# Reading a nanobody interface with thioredoxin, edit by edit

Our target is thioredoxin: MSVQSIKEDAFEEEVINSSIPVLIDFWAEWCGPCKEIAPILEEISNEMENKIKIIKINIDENPNIPNQYSVQSIPTLIIFKKGQPIATKVGNAIKSELLTWIETSI

Our starting binder is this nanobody: QVQLVESGGGLVQPGGSLRLSCAASGFSLSTETDYLMGWFRQAPGQGLEAVAAIELPDGTIYYADSVKGRFTISRDNSKNTLYLQMNSLRAEDTAVYYCAAYRQTNGTYYFNENYWGQGTLVTVSS

Here is the predicted structure of the unmutated complex.
């Protein structure tokens, strides 16, 4: 499943009301390290289909959700489960680190 | 204290050119390795859009797709000044343009350590 970019008006439906855990990628167009993580998240999204939903939120276009959840830096990943944030990872990472973090968090 | 001061905005006809300047004080464009500096704009009733940015001191340059080939970011280290050369201006480029600096560490950009100028208005109208 391709990683979906969402707007703030879809947040409740796509994240809060999701029946499986949701990983949110907070990013910006000017953020080089954010762009390095993106293809890794596409791979993980395909490999963990039905176990986790992965979406991305552009922080310049959508400032309110990052502020609400105290996102103070990018790249930042947050896993939501049953509408609640349960894990946060800040900074760049390699695929094995991301997989381990996801599997131990969900 | 870090200060960023923009200048060079004004009224220009479609197809014209302007050069924006951002004079920095309180840090050095030539020696800082912990910043991305760039230009952001906000049109009336719109959200903020990143226009162009450069990682200091010798980093990668970003341009928004809407300005590629028309705008050029550059700097003059002797004047501690960042520039935005805007060519082939269009009505949709009308906005307040801000100079900003984002601190980064190990590829992470932190929002609570950024700096912003006051903005300079660019109006593109016949």
């Amino acid at each position: 499943m391709s990683v979906q970019s969402i707007k703030e008006d879809a947040f409740e439906e796509e994240v809060i009301n999701s029946s499986i855990p949701v990983l949110i990628d907070f990013w910006a167009e000017w953020c080089g390290p954010c762009k390095e993580i993106a293809p890794i998240l596409e791979e993980i999204s395909n490999e963990m289909e039905n176990k986790i939903k992965i979406i991305k939120i552009n922080i310049d276009e959508n400032p309110n959700i990052p502020n609400q959840y105290s996102v103070q830096s990018i790249p930042t990943l947050i896993i939501f489960k049953k509408g609640q944030p349960i894990a946060t990872k800040v900074g760049n990472a390699i695929k094995s680190e991301l997989l381990t973090w996801i599997e131990t968090s969900i | 204290q870090v200060q960023l001061v923009e200048s060079g905005g004004g009224l220009v006809q479609p197809g014209g050119s302007l050069r924006l300047s951002c004079a920095a004080s309180g840090f050095s464009l030539s020696t800082e390795t912990d910043y991305l500096m760039g230009w952001f704009r906000q049109a009336p009733g719109q959200g903020l859009e990143a226009v162009a940015a450069i990682e200091l001191p010798d980093g990668t340059i970003y341009y928004a797709d809407s300005v590629k080939g028309r705008f050029t970011i550059s700097r003059d280290n002797s004047k501690n000044t960042l520039y935005l050369q805007m060519n082939s201006l269009r009505a949709e480029d009308t906005a307040v343009y801000y100079c900003a600096a984002y601190r980064q560490t190990n590829g992470t950009y932190y929002f609570n350590e950024n700096y912003w100028g006051q903005g300079t208005l660019v109006t593109v109208s016949s």

The site lies around thioredoxin's redox-active motif and is mostly loops. Target Trp30 is surrounded by binder Leu36 in CDR1, Phe40 and Ala50 in the framework, Tyr62 in CDR2, and Tyr102 and Tyr109 in CDR3. Next door, binder Tyr109 to Phe111 run along target Gln72 to Ile74, joined by backbone hydrogen bonds.

Numbering is sequential along each chain, with no antibody scheme. All the structures and binding effects we will look at are computed rather than measured. Each mutant is built on the current lead, initially the starting binder, and compared with it.

## 1. Tyr109→Glu

For Tyr109→Glu, predicted binding is lower. The binder's tyrosine rests against target Trp30, Cys31 and Pro33, while its backbone bonds to that of Ile74. The mutant cannot be placed reliably, but a charged carboxylate probably suits this nonpolar patch poorly. We keep tyrosine.

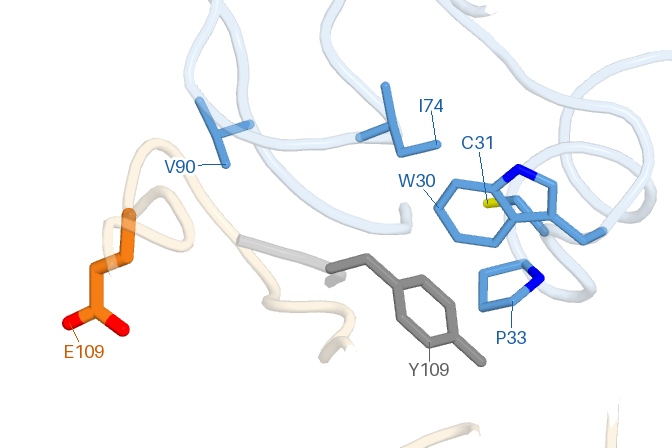
Tyr109→Glu laid onto the earlier pose, with the old side chain gray, the new one orange, and target Trp30, Cys31, Pro33, Ile74 and Val90 blue. Throughout, dashed lines are the polar contacts of just the one model drawn; the text goes by what most predictions agree on, which may be fewer bonds.

## 2. Tyr62→Asn + Tyr109→Trp

The predicted affinity with Tyr62→Asn + Tyr109→Trp trails the current lead's by a wide margin. Asparagine removes the CDR2 ring that lies against target Glu29 and Trp30, while tryptophan enlarges the CDR3 ring. Either could be responsible, and no dependable structure emerges. Both edits are dropped.

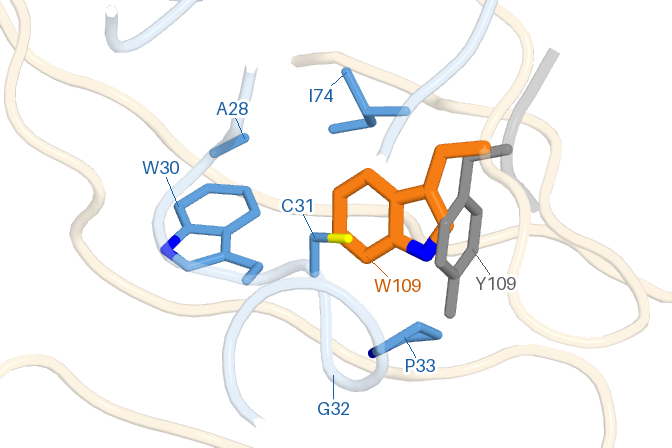
Tyr109→Trp beside target Trp30, Cys31, Pro33 and Ile74.

## 3. Tyr110→Arg

With the current lead as the baseline, Tyr110→Arg keeps predicted affinity about level. Arginine meets target Ser73 as tyrosine does, and binder Thr108 gains contact with target Val90. This CDR3 position seems not to need a ring, but with no advantage to the edit, tyrosine stays.

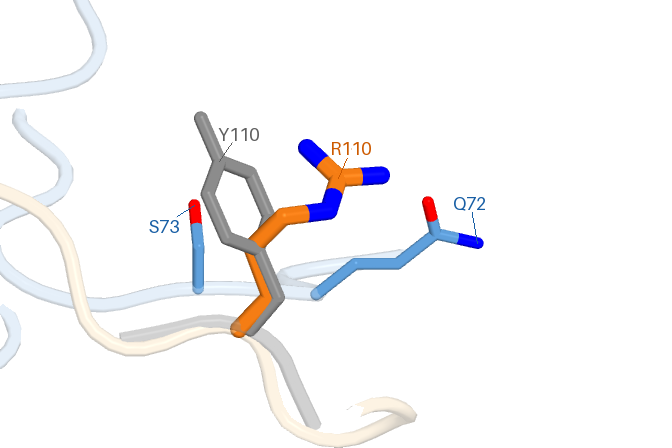
Tyr110→Arg with target Gln72 and Ser73.

## 4. Tyr102→Trp

The Tyr102→Trp mutant is predicted to bind far less strongly than the current lead. Binder Tyr102 sits against target Trp30, and the larger indole may not fit there. Without a trustworthy pose, crowding remains an inference. We set the edit aside.

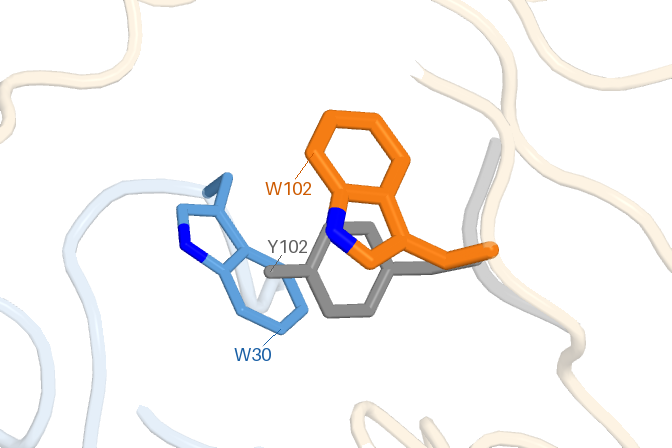
Tyr102→Trp next to target Trp30.

## 5. Pro57→Lys + Thr108→Ser

For Pro57→Lys + Thr108→Ser, computed binding is higher. In CDR3, threonine only grazes the target around Ser73 to Pro75 and Val90 to Asn92, whereas serine hydrogen-bonds to the backbone of target Gly91. Losing a methyl group may let the hydroxyl turn toward it.

Binder position 57, in CDR2, has no lasting target contact either way, though replacing proline could alter the loop, so we cannot credit serine alone. Both edits enter the current lead.

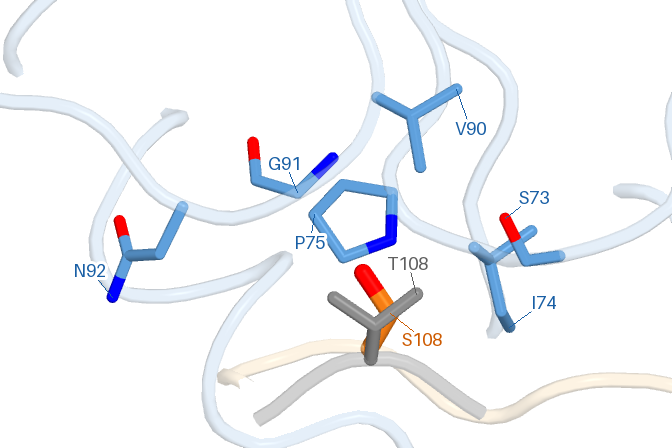
Thr108→Ser among target Ser73 to Pro75 and Val90 to Asn92.

## 6. Tyr62→Val + Tyr109→Phe

The modelled affinity with Tyr62→Val + Tyr109→Phe falls far short of the current lead's. Valine probably cannot cover target Glu29 and Trp30 as a ring does, and phenylalanine removes a hydroxyl from the ring beside target Cys31 and Pro33. The binding geometry is uncertain and the effects cannot be separated. Both tyrosines stay.

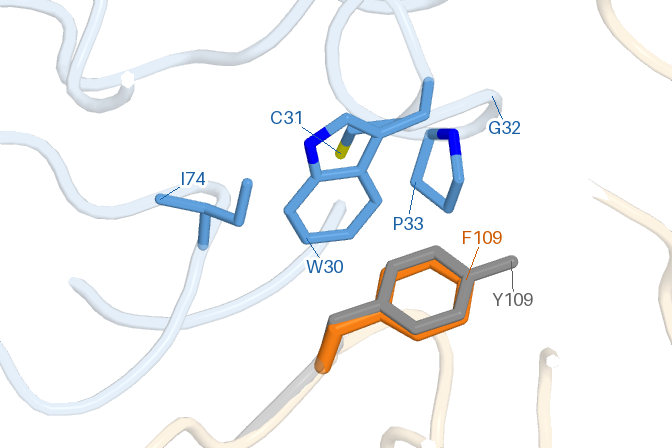
Tyr109→Phe with target Trp30 to Pro33 and Ile74.

## 7. Tyr102→Leu + Gln104→Leu + Ser108→Thr

Against the current lead, Tyr102→Leu + Gln104→Leu + Ser108→Thr lowers predicted affinity. Within CDR3, Leu102 still meets target Trp30, Leu104 settles onto target Pro33, and Tyr110 reaches target Val90. However, binder Tyr109 loses Pro33, and Thr108 gives up the hydrogen bond to target Gly91. Those losses may outweigh the gains. Nothing is carried forward.

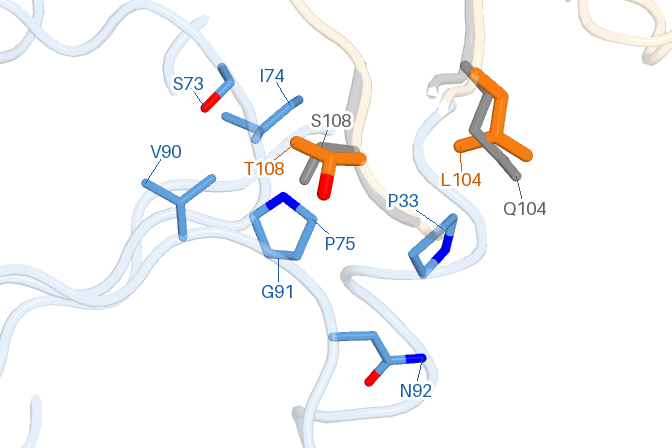
Ser108→Thr and Gln104→Leu with target Pro33, Ser73 to Pro75 and Val90 to Asn92.

## 8. Tyr102→Leu + Gln104→Leu

The Tyr102→Leu + Gln104→Leu mutant is expected to bind less strongly than the current lead, so the pair is unfavorable even with serine retained. The leucines again touch target Trp30 and Pro33. Binder Ser108 adds hydrogen bonds to target Ser73 and the Ile74 backbone, and binder Gly107 forms a backbone bond with target Asn92. These contacts do not explain the decline. We drop the pair.

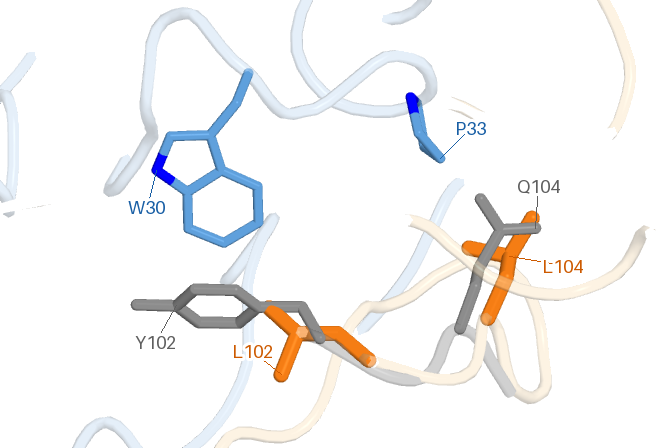
Tyr102→Leu and Gln104→Leu with target Trp30 and Pro33.

## 9. Tyr62→Lys + Phe111→Ser

For Tyr62→Lys + Phe111→Ser, predicted binding is much lower. Binder Phe111 nestles among target Ile59 and Val71 to Ile74, and a small, polar serine would likely leave that space unfilled. Lysine also removes a ring from beside target Trp30. No convincing pose results, and neither edit is kept.

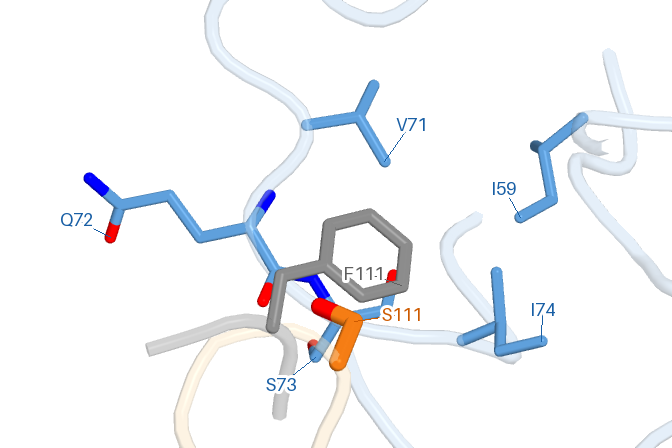
Phe111→Ser laid onto the earlier pose, with target Ile59 and Val71 to Ile74.

## 10. Tyr102→Ile + Phe111→Leu + Glu113→Asn

The predicted affinity conferred by Tyr102→Ile + Phe111→Leu + Glu113→Asn far exceeds that of the current lead. Binder Ile102 keeps the contact with target Trp30. Leu111 keeps phenylalanine's partners, including the backbone bond to target Gln72, and framework Phe40 now reaches target Asp60.

Smaller hydrophobic side chains may let the surfaces fit more closely. Binder position 113 has no stable contact before or after, but removing its charge could matter too. All three edits share the credit and join the current lead.

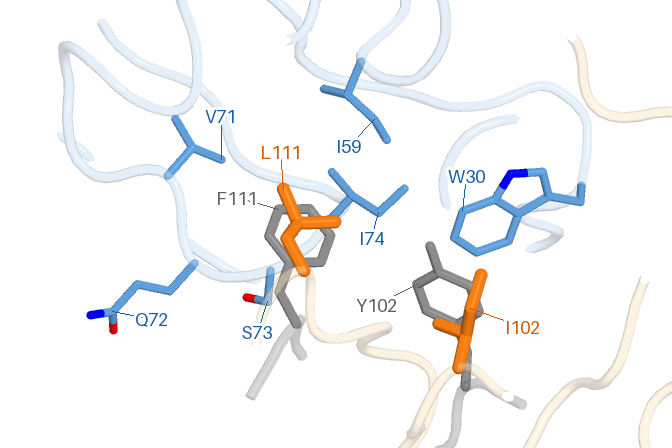
Phe111→Leu and Tyr102→Ile with target Trp30, Ile59 and Val71 to Ile74.

## 11. Ile102→Leu + Gly107→Phe + Leu111→Met

From this new baseline, Ile102→Leu + Gly107→Phe + Leu111→Met sharply lowers computed affinity. It reshapes the side chains facing target Trp30 and Ile59, and adds a bulky ring where CDR3's glycine skims target Pro33, Ile74 and Pro75. Crowding or loop strain is plausible, but the mutant has no reliable pose to inspect. The current lead stands.

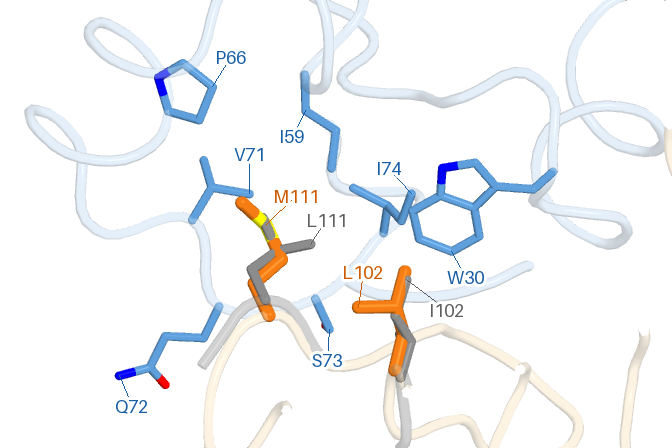
Leu111→Met and Ile102→Leu with target Trp30, Ile59, Pro66 and Val71 to Ile74.

## 12. Tyr109→His

The Tyr109→His mutant is predicted to bind much more weakly than the current lead. Its placement is unresolved, but histidine's smaller, more polar ring presumably covers target Trp30, Cys31 and Pro33 less well. Aromaticity alone seems insufficient, so tyrosine remains.

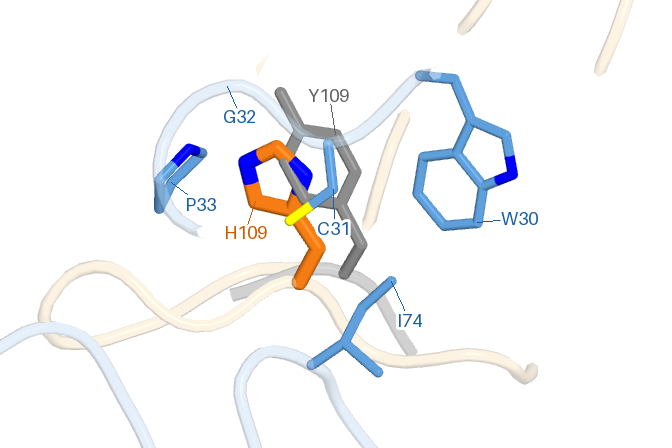
Tyr109→His beside target Trp30 to Pro33 and Ile74.

## 13. Ile102→Leu

For Ile102→Leu alone, modelled binding is far lower. Leucine still touches target Trp30, but binder Phe40 loses target Asp60. Notice that these side chains are isomers: the position of a branch apparently affects how the binder seats. This edit could also account for much of the loss in mutant 11. We keep isoleucine.

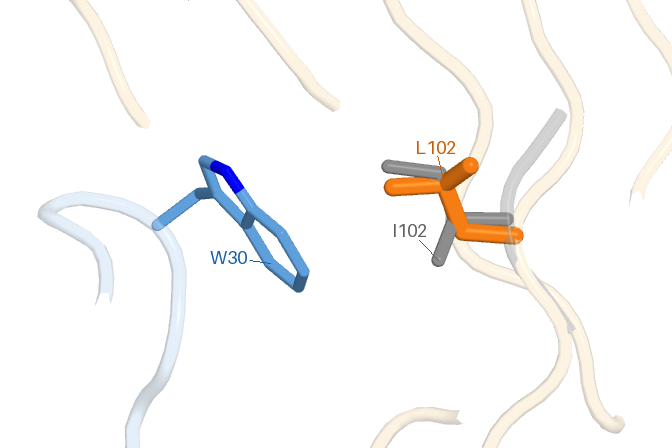
Ile102→Leu next to target Trp30.

## 14. Ile102→Leu + Tyr109→Phe + Asn112→Asp

The expected affinity with Ile102→Leu + Tyr109→Phe + Asn112→Asp lags far behind the current lead's. Leu102 and Phe109 preserve their predecessors' contacts, and CDR3 position 112 still only brushes target Gln72. Elsewhere, binder Leu36 loses target Trp30, and binder Phe40 loses target Asp60. Since Leu102 is costly by itself, we learn little about the other edits. None is retained.

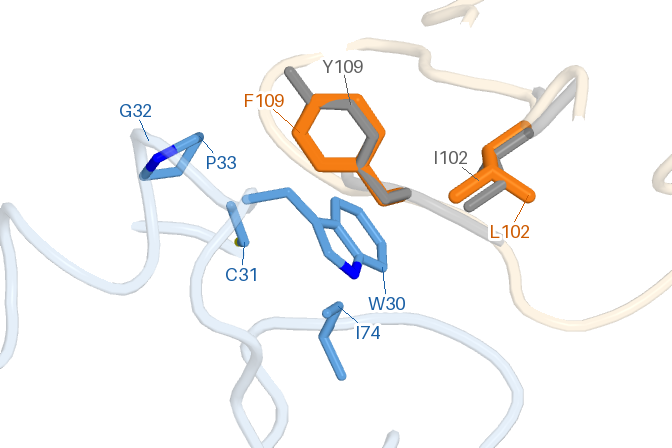
Tyr109→Phe and Ile102→Leu with target Trp30 to Pro33 and Ile74.

## 15. Ser108→Ile

Relative to the current lead, Ser108→Ile raises predicted affinity. By this stage, serine no longer shows its hydrogen bond and only lightly touches target Ile74 and Gly91. Isoleucine lies against target Val90 and Gly91, probably burying more nonpolar surface. Here a single edit earns the credit, and the mutant becomes the current lead.

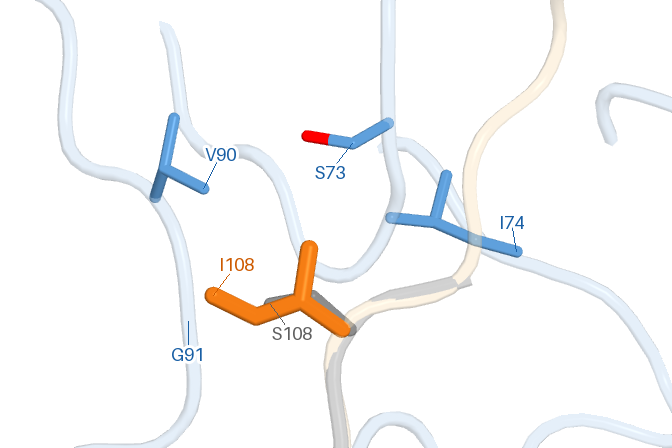
Ser108→Ile with target Ser73, Ile74, Val90 and Gly91.

## 16. Ala53→Leu + Tyr62→Lys + Ile102→Val

The Ala53→Leu + Tyr62→Lys + Ile102→Val mutant is computed to bind far less strongly than the current lead. In CDR2, position 53 loses its faint touch on target Trp30, and Lys62 leaves target Glu29 and Trp30 to graze Glu36. Trp30 still meets binder Val102, but trades binder Leu36 for Leu48, Leu111 and Trp116. That suggests the whole nanobody shifts into a less favorable position. We discard these edits.

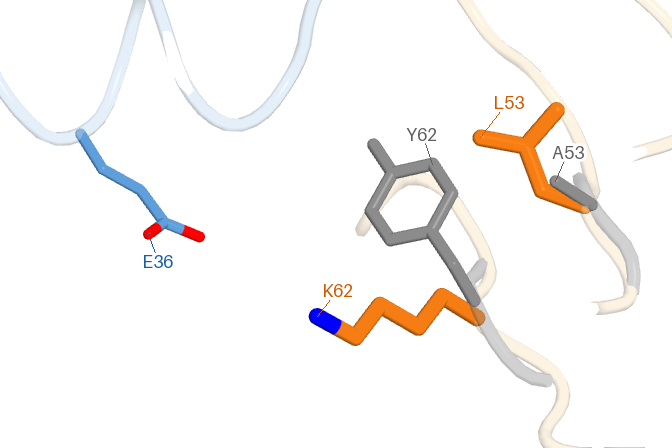
Tyr62→Lys and Ala53→Leu with target Glu36, the old binder laid onto the new pose.

## 17. Asn114→Thr

For Asn114→Thr, predicted binding is essentially steady. Neither side chain at this CDR3 position holds a target contact, which may explain the tolerance. Nearby, binder Leu111 exchanges target Val71 for Trp30, and binder Asn112 gains target Gln72, with no clear net effect. Asparagine stays.

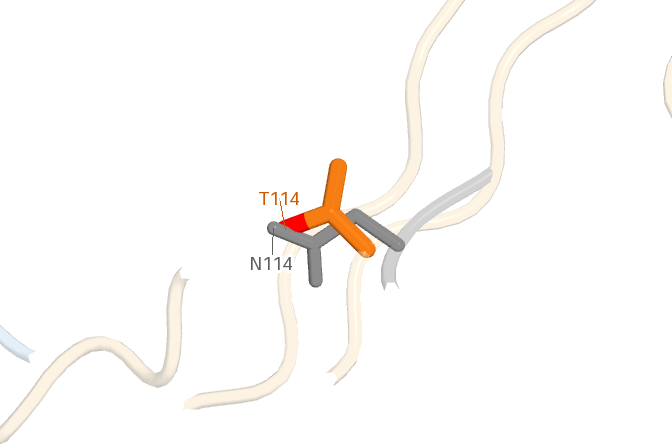
Asn114→Thr, with no target residue close enough to draw.

## What this target wants from a binder

The best design overall is mutant 15: QVQLVESGGGLVQPGGSLRLSCAASGFSLSTETDYLMGWFRQAPGQGLEAVAAIELKDGTIYYADSVKGRFTISRDNSKNTLYLQMNSLRAEDTAVYYCAAIRQTNGIYYLNNNYWGQGTLVTVSS

It differs from the start by Pro57→Lys + Tyr102→Ile + Thr108→Ile + Phe111→Leu + Glu113→Asn. Its predicted binding is far stronger, and its interface is modelled with confidence.

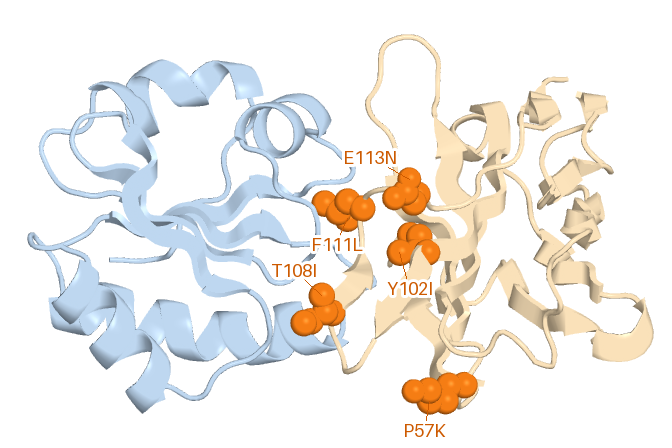
The final complex, with the target pale blue, the binder pale orange and the side chains that differ from the start as orange spheres.

The predictions favor a closely fitted hydrophobic cradle for target Trp30, made of binder Leu36, Phe40, Ala50, Tyr62, Ile102 and Tyr109. Shape matters at 102, where isoleucine far outranks leucine, and tyrosine is the best-supported choice at 109.

Along CDR3, they favor nonpolar Ile108 against target Val90 and Gly91, and a hydrophobic residue at 111 beside target Ile59, although the evidence for leucine there comes from a combined edit. The final design also retains the backbone bonds from binder 109 and 111 to target Ile74 and Gln72. Binder positions 110 and 114 each tolerate the one substitution tried.

They argue against glutamate or histidine at 109, and against tryptophan or leucine at 102. Every mutant that replaces Tyr62 also fares much worse, though always with other edits present. Above all, the predictions favor preserving the fit around target Trp30, since extra contacts elsewhere do not reliably improve a design.